Substitutions in a nanobody designed against a dual specificity phosphatase

The target, a dual specificity protein phosphatase family protein from a Deltaproteobacteria bacterium: MREVAPGIFIDGTLNKVCLYPEVNDDTAVIHAAKDPCHRKRLGYTTRGAPKDHPHEHSLREGRHLILNMVDAPEPRYFLPLMFHQARDFAAEHRAQGRALIIHCNEGRSRSTSLALVILATSGALPSASYAEARAAYTALDPLYAPNDGVRLFLETHWAQVCGVYDVDSAVTT

The starting nanobody, numbered sequentially along its chain: QVQLQESGGGLVQAGGSLRLSCAASGSLSSNYMMGWYRQAPGKQREFVAISAETTTYEAGSVKGRFTISRDNAKNTVYLQMNSLEPEDTAVYYCNVFDGLGLYWGQGTQVTVSA

The predicted pose of the binder on its target:
Amino acid sequence: MREVAPGIFIDGTLNKVCLYPEVNDDTAVIHAAKDPCHRKRLGYTTRGAPKDHPHEHSLREGRHLILNMVDAPEPRYFLPLMFHQARDFAAEHRAQGRALIIHCNEGRSRSTSLALVILATSGALPSASYAEARAAYTALDPLYAPNDGVRLFLETHWAQVCGVYDVDSAVTT
Amino acid sequence: QVQLQESGGGLVQAGGSLRLSCAASGSLSSNYMMGWYRQAPGKQREFVAISAETTTYEAGSVKGRFTISRDNAKNTVYLQMNSLEPEDTAVYYCNVFDGLGLYWGQGTQVTVSA
């Protein structure tokens, strides 16, 4: 587990169990892993989560946010919703003085991409483009190594993920 | 609550240098990041540099000319600006990111004449 910014920690769970490390009232956790975390929490045995399930994409339980996130090679497998929910969850718990742990299976791609977006949209990092945010984040966390899917998704949908341009551009034509 | 005070702005000729300072006071967490942004008239606020406890990063547009540094004993961040160009003319803002939030200073004017 490593601290990439004040109160924001990245963890890659070796041995690939969905562990909640000793989480006290001062900690909140984002689980950026379909396997094993989202699967275990919803209890499905099918290849993917049931379609139309209320928590098909995400589940929030107290100080835990569980995302149906796969480190897929293509951008179509990522949703702006996952990043919006991570931003909102982070803002809520950090306002209560909680440390935030964001984890995936390796701690290099999914969890770090969420941390990058959270920091950029909070104003702690530049938010004008993914390229600028990535350069600043990589200086803070040299282990950031996004796979092509999430990288291309953020390059293409940066304004939508940050929420600034979606409000302005989606209102009219 | 955190208060920030920028200083060191002013008028300078192109090719000259300035050093900005920003002192943080109030209730800071033990771990915090400080940074510099700038805003030219009619433009959006632009990232310049950031300093964490042991790590710094300067934006590509100012890399090699601007250097951020930090004095932890004084809770103060500095921006050394060399080889200044008229395009560097802006209000420069300091910020701090700690465990509770993001805080901004009031800004200091930098004007670079041709």
């Amino acid at each position: 587990m490593r601290e990439v910014a004040p109160g924001i920690f990245i963890d890659g769970t070796l041995n690939k169990v969905c562990l909640y490390p000793e989480v006290n009232d001062d900690t909140a956790v984002i689980h950026a892993a379909k396997d094993p975390c989202h699967r275990k929490r919803l209890g499905y045995t099918t290849r993917g989560a049931p379609k139309d399930h209320p928590h098909e994409h995400s589940l929030r339980e107290g100080r835990h946010l569980i995302l149906n996130m796969v480190d897929a090679p293509e951008p179509r497998y990522f949703l702006p919703l996952m990043f919006h929910q991570a931003r909102d969850f982070a803002a809520e718990h950090r306002a209560q003085g909680r440390a935030l742990i964001i984890h995936c299976n390796e701690g290099r791609s999914r969890s770090t991409s969420l941390a990058l977006v959270i920091l950029a949209t909070s104003g702690a990092l530049p938010s004008a483009s993914y390229a600028e945010a990535r350069a600043a984040y990589t200086a803070l966390d040299p282990l950031y190594a996004p796979n092509d899917g999430v990288r291309l998704f953020l390059e293409t949908h940066w304004a939508q993920v940050c929420g600034v341009y979606d409000v302005d551009s989606a209102v009219t034509t | 609550q955190v208060q920030l005070q920028e200083s060191g702005g002013g008028l300078v000729q192109a090719g000259g240098s300035l050093r900005l300072s920003c002192a943080a006071s109030g209730s800071l967490s033990s771990n915090y990041m400080m940074g510099w942004y700038r805003q030219a008239p009619g433009k959006q606020r632009e990232f310049v540099a950031i300093s964490a406890e042991t790590t710094t990063y300067e934006a590509g547009s100012v890399k090699g000319r601007f250097t951020i540094s930090r004095d932890n004993a004084k809770n103060t961040v500095y921006l050394q600006m060399n080889s200044l160009e008229p395009e560097d003319t802006a209000v420069y803002y300091c910020n701090v990111f700690d465990g509770l939030g993001l805080y901004w200073g009031q800004g200091t004017q930098v004007t670079v004449s041709a």

The site combines a stretch near the target's N-terminus (Glu3 to Ile8), a patch around Arg94 to Ala99, the Gly123 to Pro126 loop and a helical face carrying Ala135, Ala136, Ala139 and Leu140. Much of it offers small nonpolar side chains and backbone. All structures and binding effects here are computed, not measured.

With histidine in place of the binder's Asn31 (CDR1) and tryptophan in place of Thr55 (CDR2), predicted affinity drops steeply. Asn31 had hydrogen bonded to the target's Glu3 and rested on Pro6, while Thr55 only grazed Ala139 and Leu140. The mutant has no reliable pose, so the lost bond and the added bulk are both possible causes.

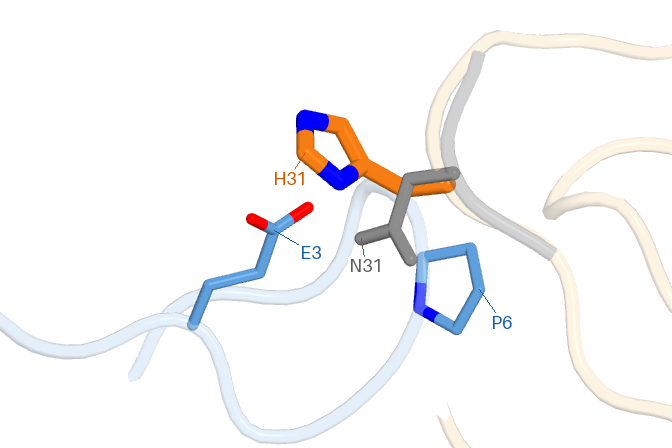
Histidine in place of Asn31, laid onto the earlier pose near Glu3 and Pro6, with the old side chain gray, the new one orange and target residues blue. Each close-up shows one of several predicted models, with close polar atoms joined by dashes; the discussion ignores those that don't recur across predictions.

With glutamine in place of Phe97 and tyrosine in place of Asp98, both in CDR3, engagement likely fades badly. Phe97 had nestled among the target's Pro6, Arg94, Leu119 and Ala124, whereas Asp98 hardly reached Pro6. No convincing pose emerges, and a polar amide plausibly suits that largely nonpolar pocket poorly.

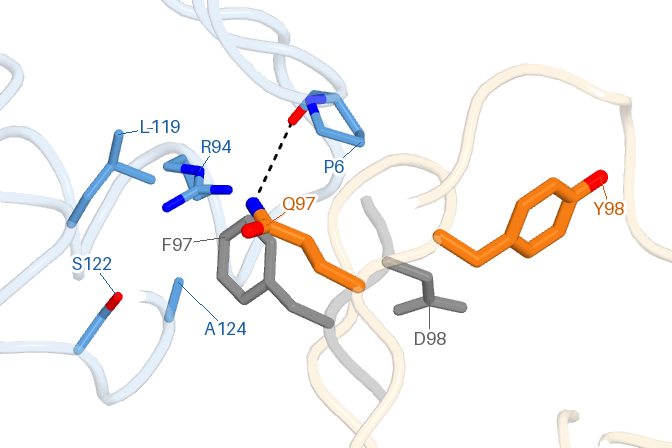
Glutamine in place of Phe97 and tyrosine in place of Asp98, near the target's Pro6, Arg94, Leu119 and Ala124.

The mutant with leucine in place of Phe97 and tyrosine in place of Leu102 (CDR3) is predicted to lose much strength against the running best. Again the pose is uncertain. Leucine may underfill the ring's pocket, or tyrosine may crowd the target's Gly123, where Leu102 lay.

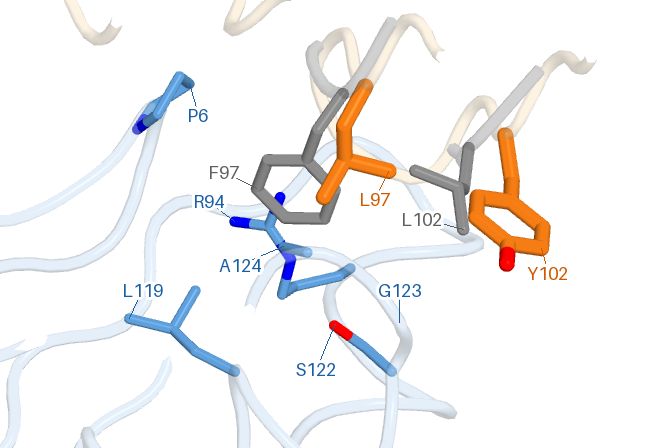
Leucine in place of Phe97 and tyrosine in place of Leu102, laid onto the earlier pose near the target's Pro6, Arg94, Leu119 and Gly123.

Where isoleucine goes in place of both Met33 (CDR1) and Leu102, predicted affinity climbs sharply. The partners are unchanged: the target's Ala5, Pro6 and Leu140 for Ile33, and Gly123 for Ile102. Elsewhere, the binder's Phe47 reaches Glu132, Leu100 reaches Arg94 and Thr55 hydrogen bonds to the Ala139 backbone, while Tyr37 loses its bond to the Gly123 backbone. Stiffer, beta-branched side chains may seat the binder better, though neither can be credited alone. This becomes the running best.

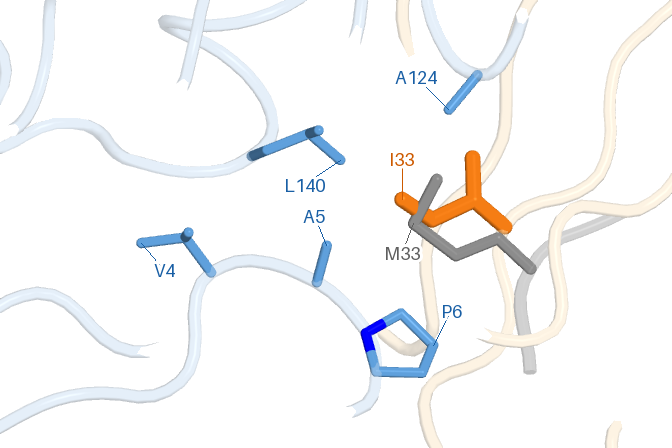
Isoleucine in place of Met33, near the target's Ala5, Pro6 and Leu140.

With glycine in place of Leu100 in CDR3, the modelled interface is far worse than that of the running best. Leucine had lain against the target's Arg94; glycine makes no lasting contact, and the binder docks differently. The side chain probably helps position CDR3, and glycine may also loosen the loop.

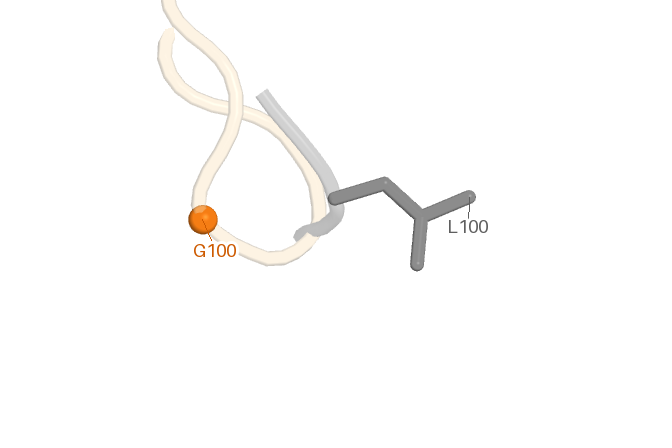
Glycine in place of Leu100, with the old binder laid onto the new pose.

With phenylalanine in place of Ile50 and glutamine in place of Tyr57, both in CDR2, predicted affinity falls a long way. Ile50 had sat just at the reach of the target's Ala124, Leu125 and Ala136, and Tyr57 had covered Ala135 and Ala136. With no dependable pose, crowding at 50 and loss of the ring at 57 cannot be separated.

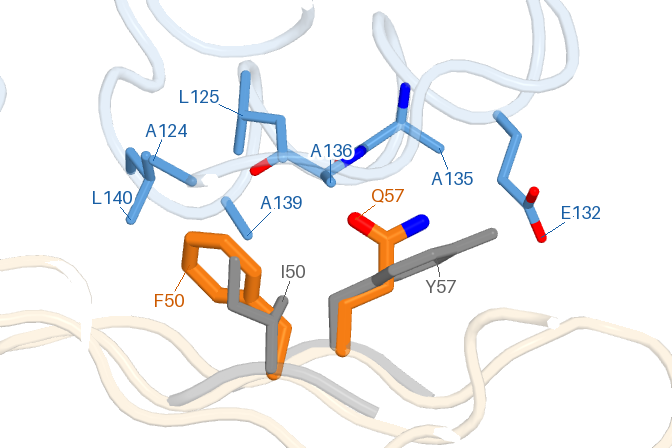
Phenylalanine in place of Ile50 and glutamine in place of Tyr57, laid onto the earlier pose near the target's Leu125, Ala135 and Ala136.

With phenylalanine in place of Tyr57 and lysine in place of Asp98, engagement likely weakens greatly, and the binder finds no settled pose. Phenylalanine keeps the ring that covered the target's Ala135 and Ala136, so I suspect the charge reversal at 98 more, although Asp98 only brushed Pro6.

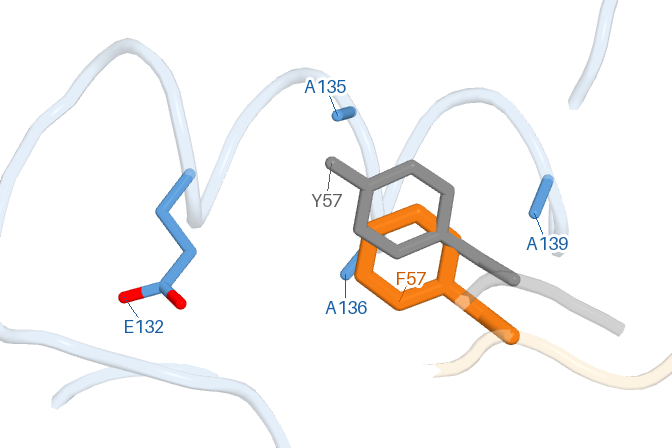
Phenylalanine in place of Tyr57, near the target's Ala135 and Ala136.

The mutant with glycine in place of Thr56 (CDR2) and tyrosine in place of Asn95 (CDR3) is predicted to gain strength over the running best. Position 56 still only skims the target's Ala139. Asn95 had scarcely reached Gly123, but the longer tyrosine hydrogen bonds to the Ala124 backbone, a plausible source of the gain even as the binder's Phe47 leaves Glu132. Both substitutions are carried forward.

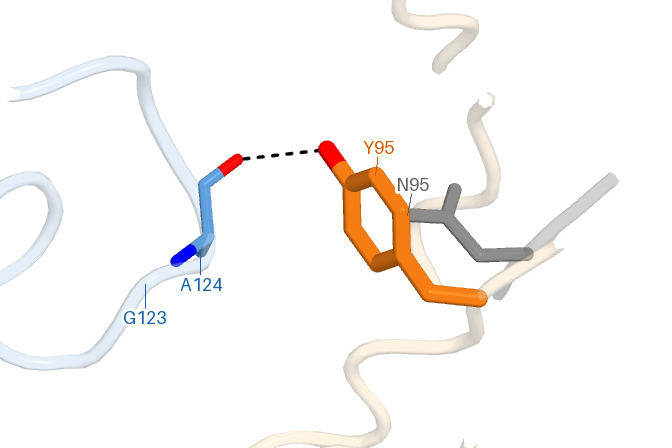
Tyrosine in place of Asn95, near the target's Gly123 and Ala124.

Where methionine goes in place of Ile33 and leucine in place of Tyr95, predicted affinity slips badly. Methionine keeps the target's Pro6 and trades Ala5 for Leu140. Leucine loses the bond to Ala124 and holds no contact, and the pose shifts. Each undoes part of an earlier successful pair, so both may contribute.

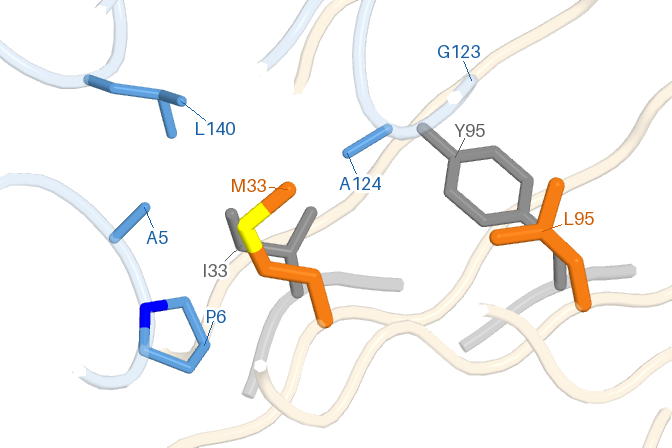
Methionine in place of Ile33 and leucine in place of Tyr95, near the target's Ala5, Pro6, Ala124 and Leu140.

With tryptophan in place of Tyr95, the modelled interface is much poorer than that of the running best. The indole leans on the target's Ala124 but makes no hydrogen bond to its backbone. Aromatic bulk apparently cannot stand in for a well-placed hydroxyl.

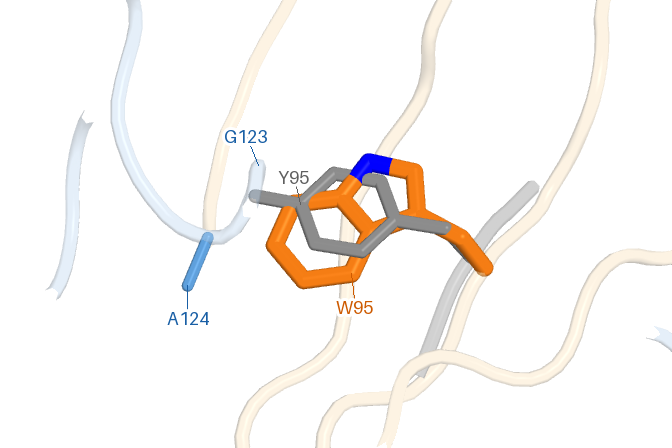
Tryptophan in place of Tyr95, near the target's Gly123 and Ala124.

With phenylalanine in place of both Ser29 (CDR1) and Tyr57, predicted affinity moves downward. Phe29 sits on the target's Pro6, which serine hardly touched, and Phe57 adds Ala139 to Ala135 and Ala136. The binder's Phe47 regains Glu132, while Ile33 loses Ala5. These mostly added contacts do not explain the decline.

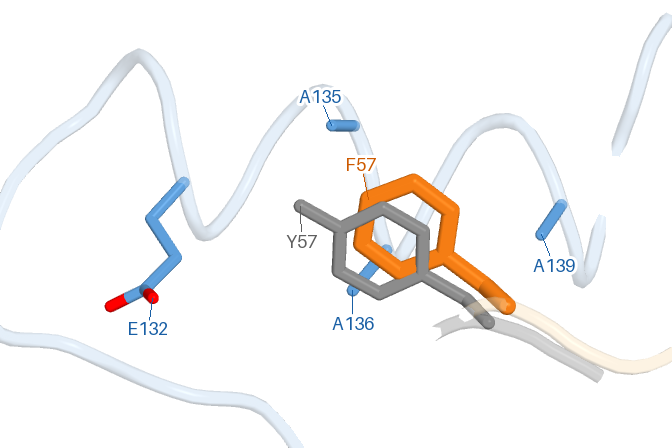
Phenylalanine in place of Tyr57, near the target's Glu132, Ala135, Ala136 and Ala139.

With aspartate in place of both Asn31 and Ile50, engagement likely collapses, and no trustworthy pose remains. Asn31 had been resting against the target's Glu3, which would be expected to repel a carboxylate. The other charge would face nonpolar Ala124, Leu125 and Ala136. Either could account for the loss.

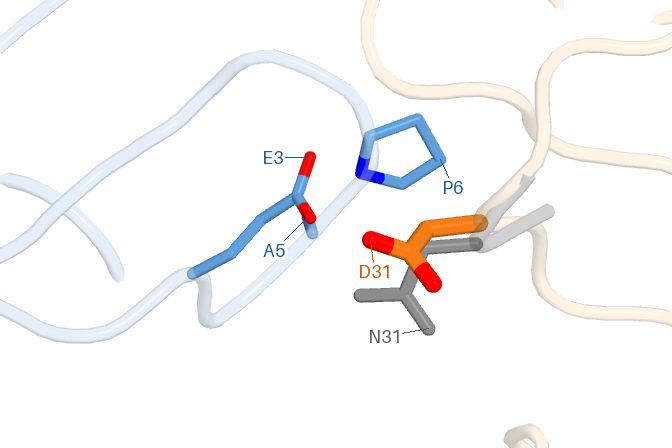
Aspartate in place of Asn31, laid onto the earlier pose near the target's Glu3, Ala5 and Pro6.

The mutant with histidine in place of Tyr95 is predicted to lose strength against the running best. Histidine only grazes the target's Gly123 and Ala124. It can form hydrogen bonds, but seems too short to make the one tyrosine did.

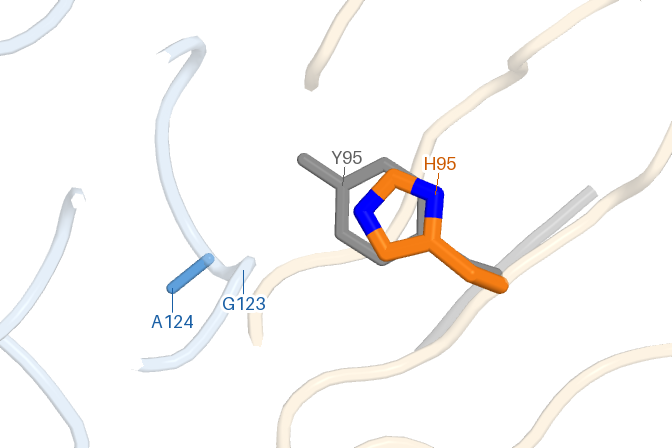
Histidine in place of Tyr95, near the target's Gly123 and Ala124.

Where leucine goes in place of Ser29 and tyrosine in place of Asn31, predicted affinity is roughly preserved. Tyr31 extends from the target's Glu3 onto Ala5 and Pro6, while Leu29 gives up serine's faint touch on Pro6. This edge seems to accept a ring without clear reward, and the running best stands.

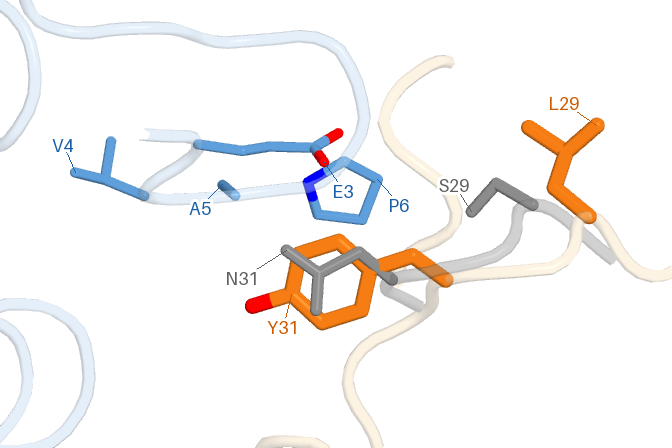
Tyrosine in place of Asn31 and leucine in place of Ser29, near the target's Glu3, Ala5 and Pro6.

With tyrosine in place of Asn31 and aspartate in place of Ile102, the modelled interface is far worse than that of the running best, and the pose is unresolved. Since Tyr31 was just tolerated, aspartate is the likelier cause: it puts a charge where isoleucine lay against the target's Gly123.

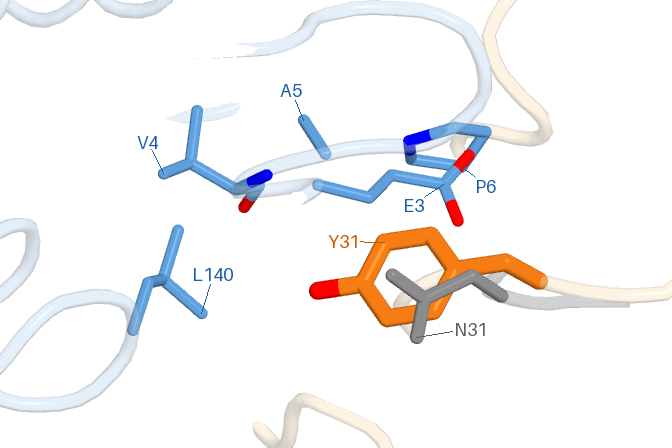
Tyrosine in place of Asn31, laid onto the earlier pose near the target's Glu3, Ala5 and Pro6.

With methionine in place of Gly99 in CDR3, predicted affinity moves upward. The backbone hydrogen bond to the target's Arg94 persists, and the new side chain lies across Gly7, Arg98 and Ala99, apparently filling space that glycine left empty. The binder's Tyr37 also bonds to the Leu125 backbone, Ile50 meets Leu140, and Tyr95 settles against Ala124. This becomes the running best.

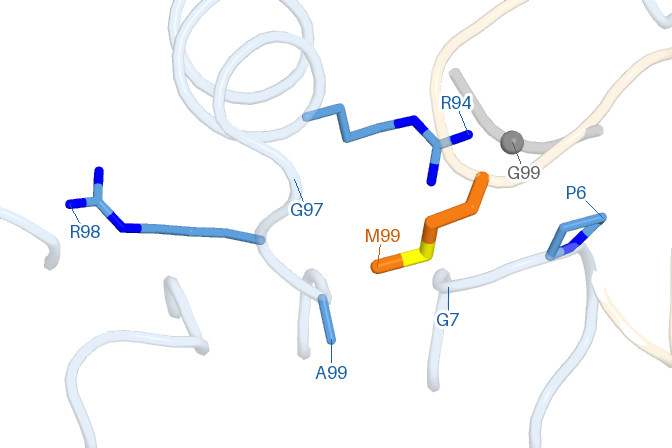
Methionine in place of Gly99, near the target's Gly7, Arg94, Arg98 and Ala99.

With glutamate in place of Asp98 and tryptophan in place of Leu100, engagement likely remains steady. Position 98 keeps its backbone bond to the target's Arg94, and tryptophan rests on Gly97, which leucine by now only brushed. The binder's Ile33 and Ile50 lose Leu140 and Met99 loses Gly7, perhaps offsetting the new contact. Neither substitution is kept.

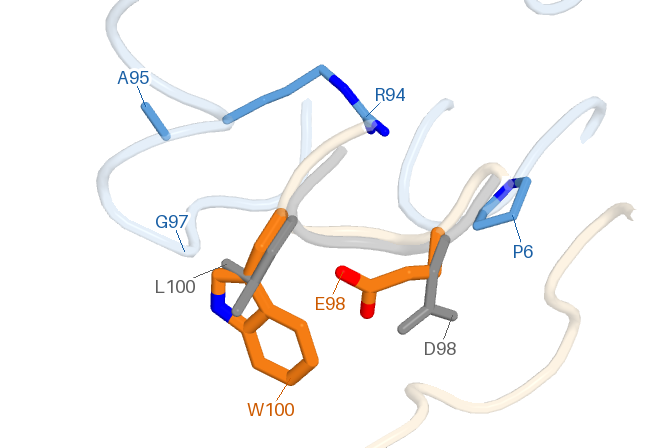
Glutamate in place of Asp98 and tryptophan in place of Leu100, near the target's Arg94 and Gly97.

The overall best carries Ile33, Gly56, Tyr95, Met99 and Ile102. It has a confidently modelled interface and is predicted to bind far better than the start: QVQLQESGGGLVQAGGSLRLSCAASGSLSSNYIMGWYRQAPGKQREFVAISAETTGYEAGSVKGRFTISRDNAKNTVYLQMNSLEPEDTAVYYCYVFDMLGIYWGQGTQVTVSA

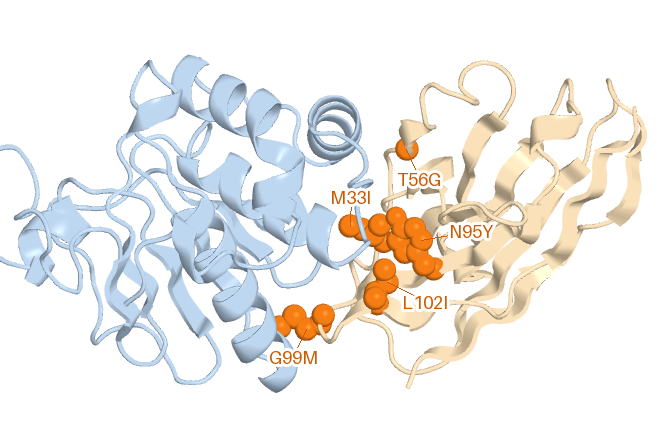
The final complex, with the target pale blue, the binder pale orange and side chains that differ from the start as orange spheres.

The predictions favor close nonpolar packing, secured by hydrogen bonds to the target's backbone. In CDR3, that means tyrosine at 95 to reach the Ala124 backbone, phenylalanine at 97 among Pro6, Arg94, Leu119 and Ala124, and methionine at 99 across Gly7, Arg98 and Ala99. Around this core they favor isoleucines at binder positions 33, 50 and 102, and Tyr57 over the helical alanines. The binder's Tyr37 and Thr55 supply further backbone bonds, and its Phe47 covers Pro126. Positions 31 and 98 show some latitude, accepting tyrosine and glutamate respectively in paired substitutions.

The clearest things to avoid are glycine at 100 and tryptophan or histidine at 95, each tested alone. Paired substitutions also argue, less firmly, against giving up the ring at 97, placing lysine at 98, or putting aspartate beside the target's Glu3, Gly123 or the nonpolar patch facing position 50.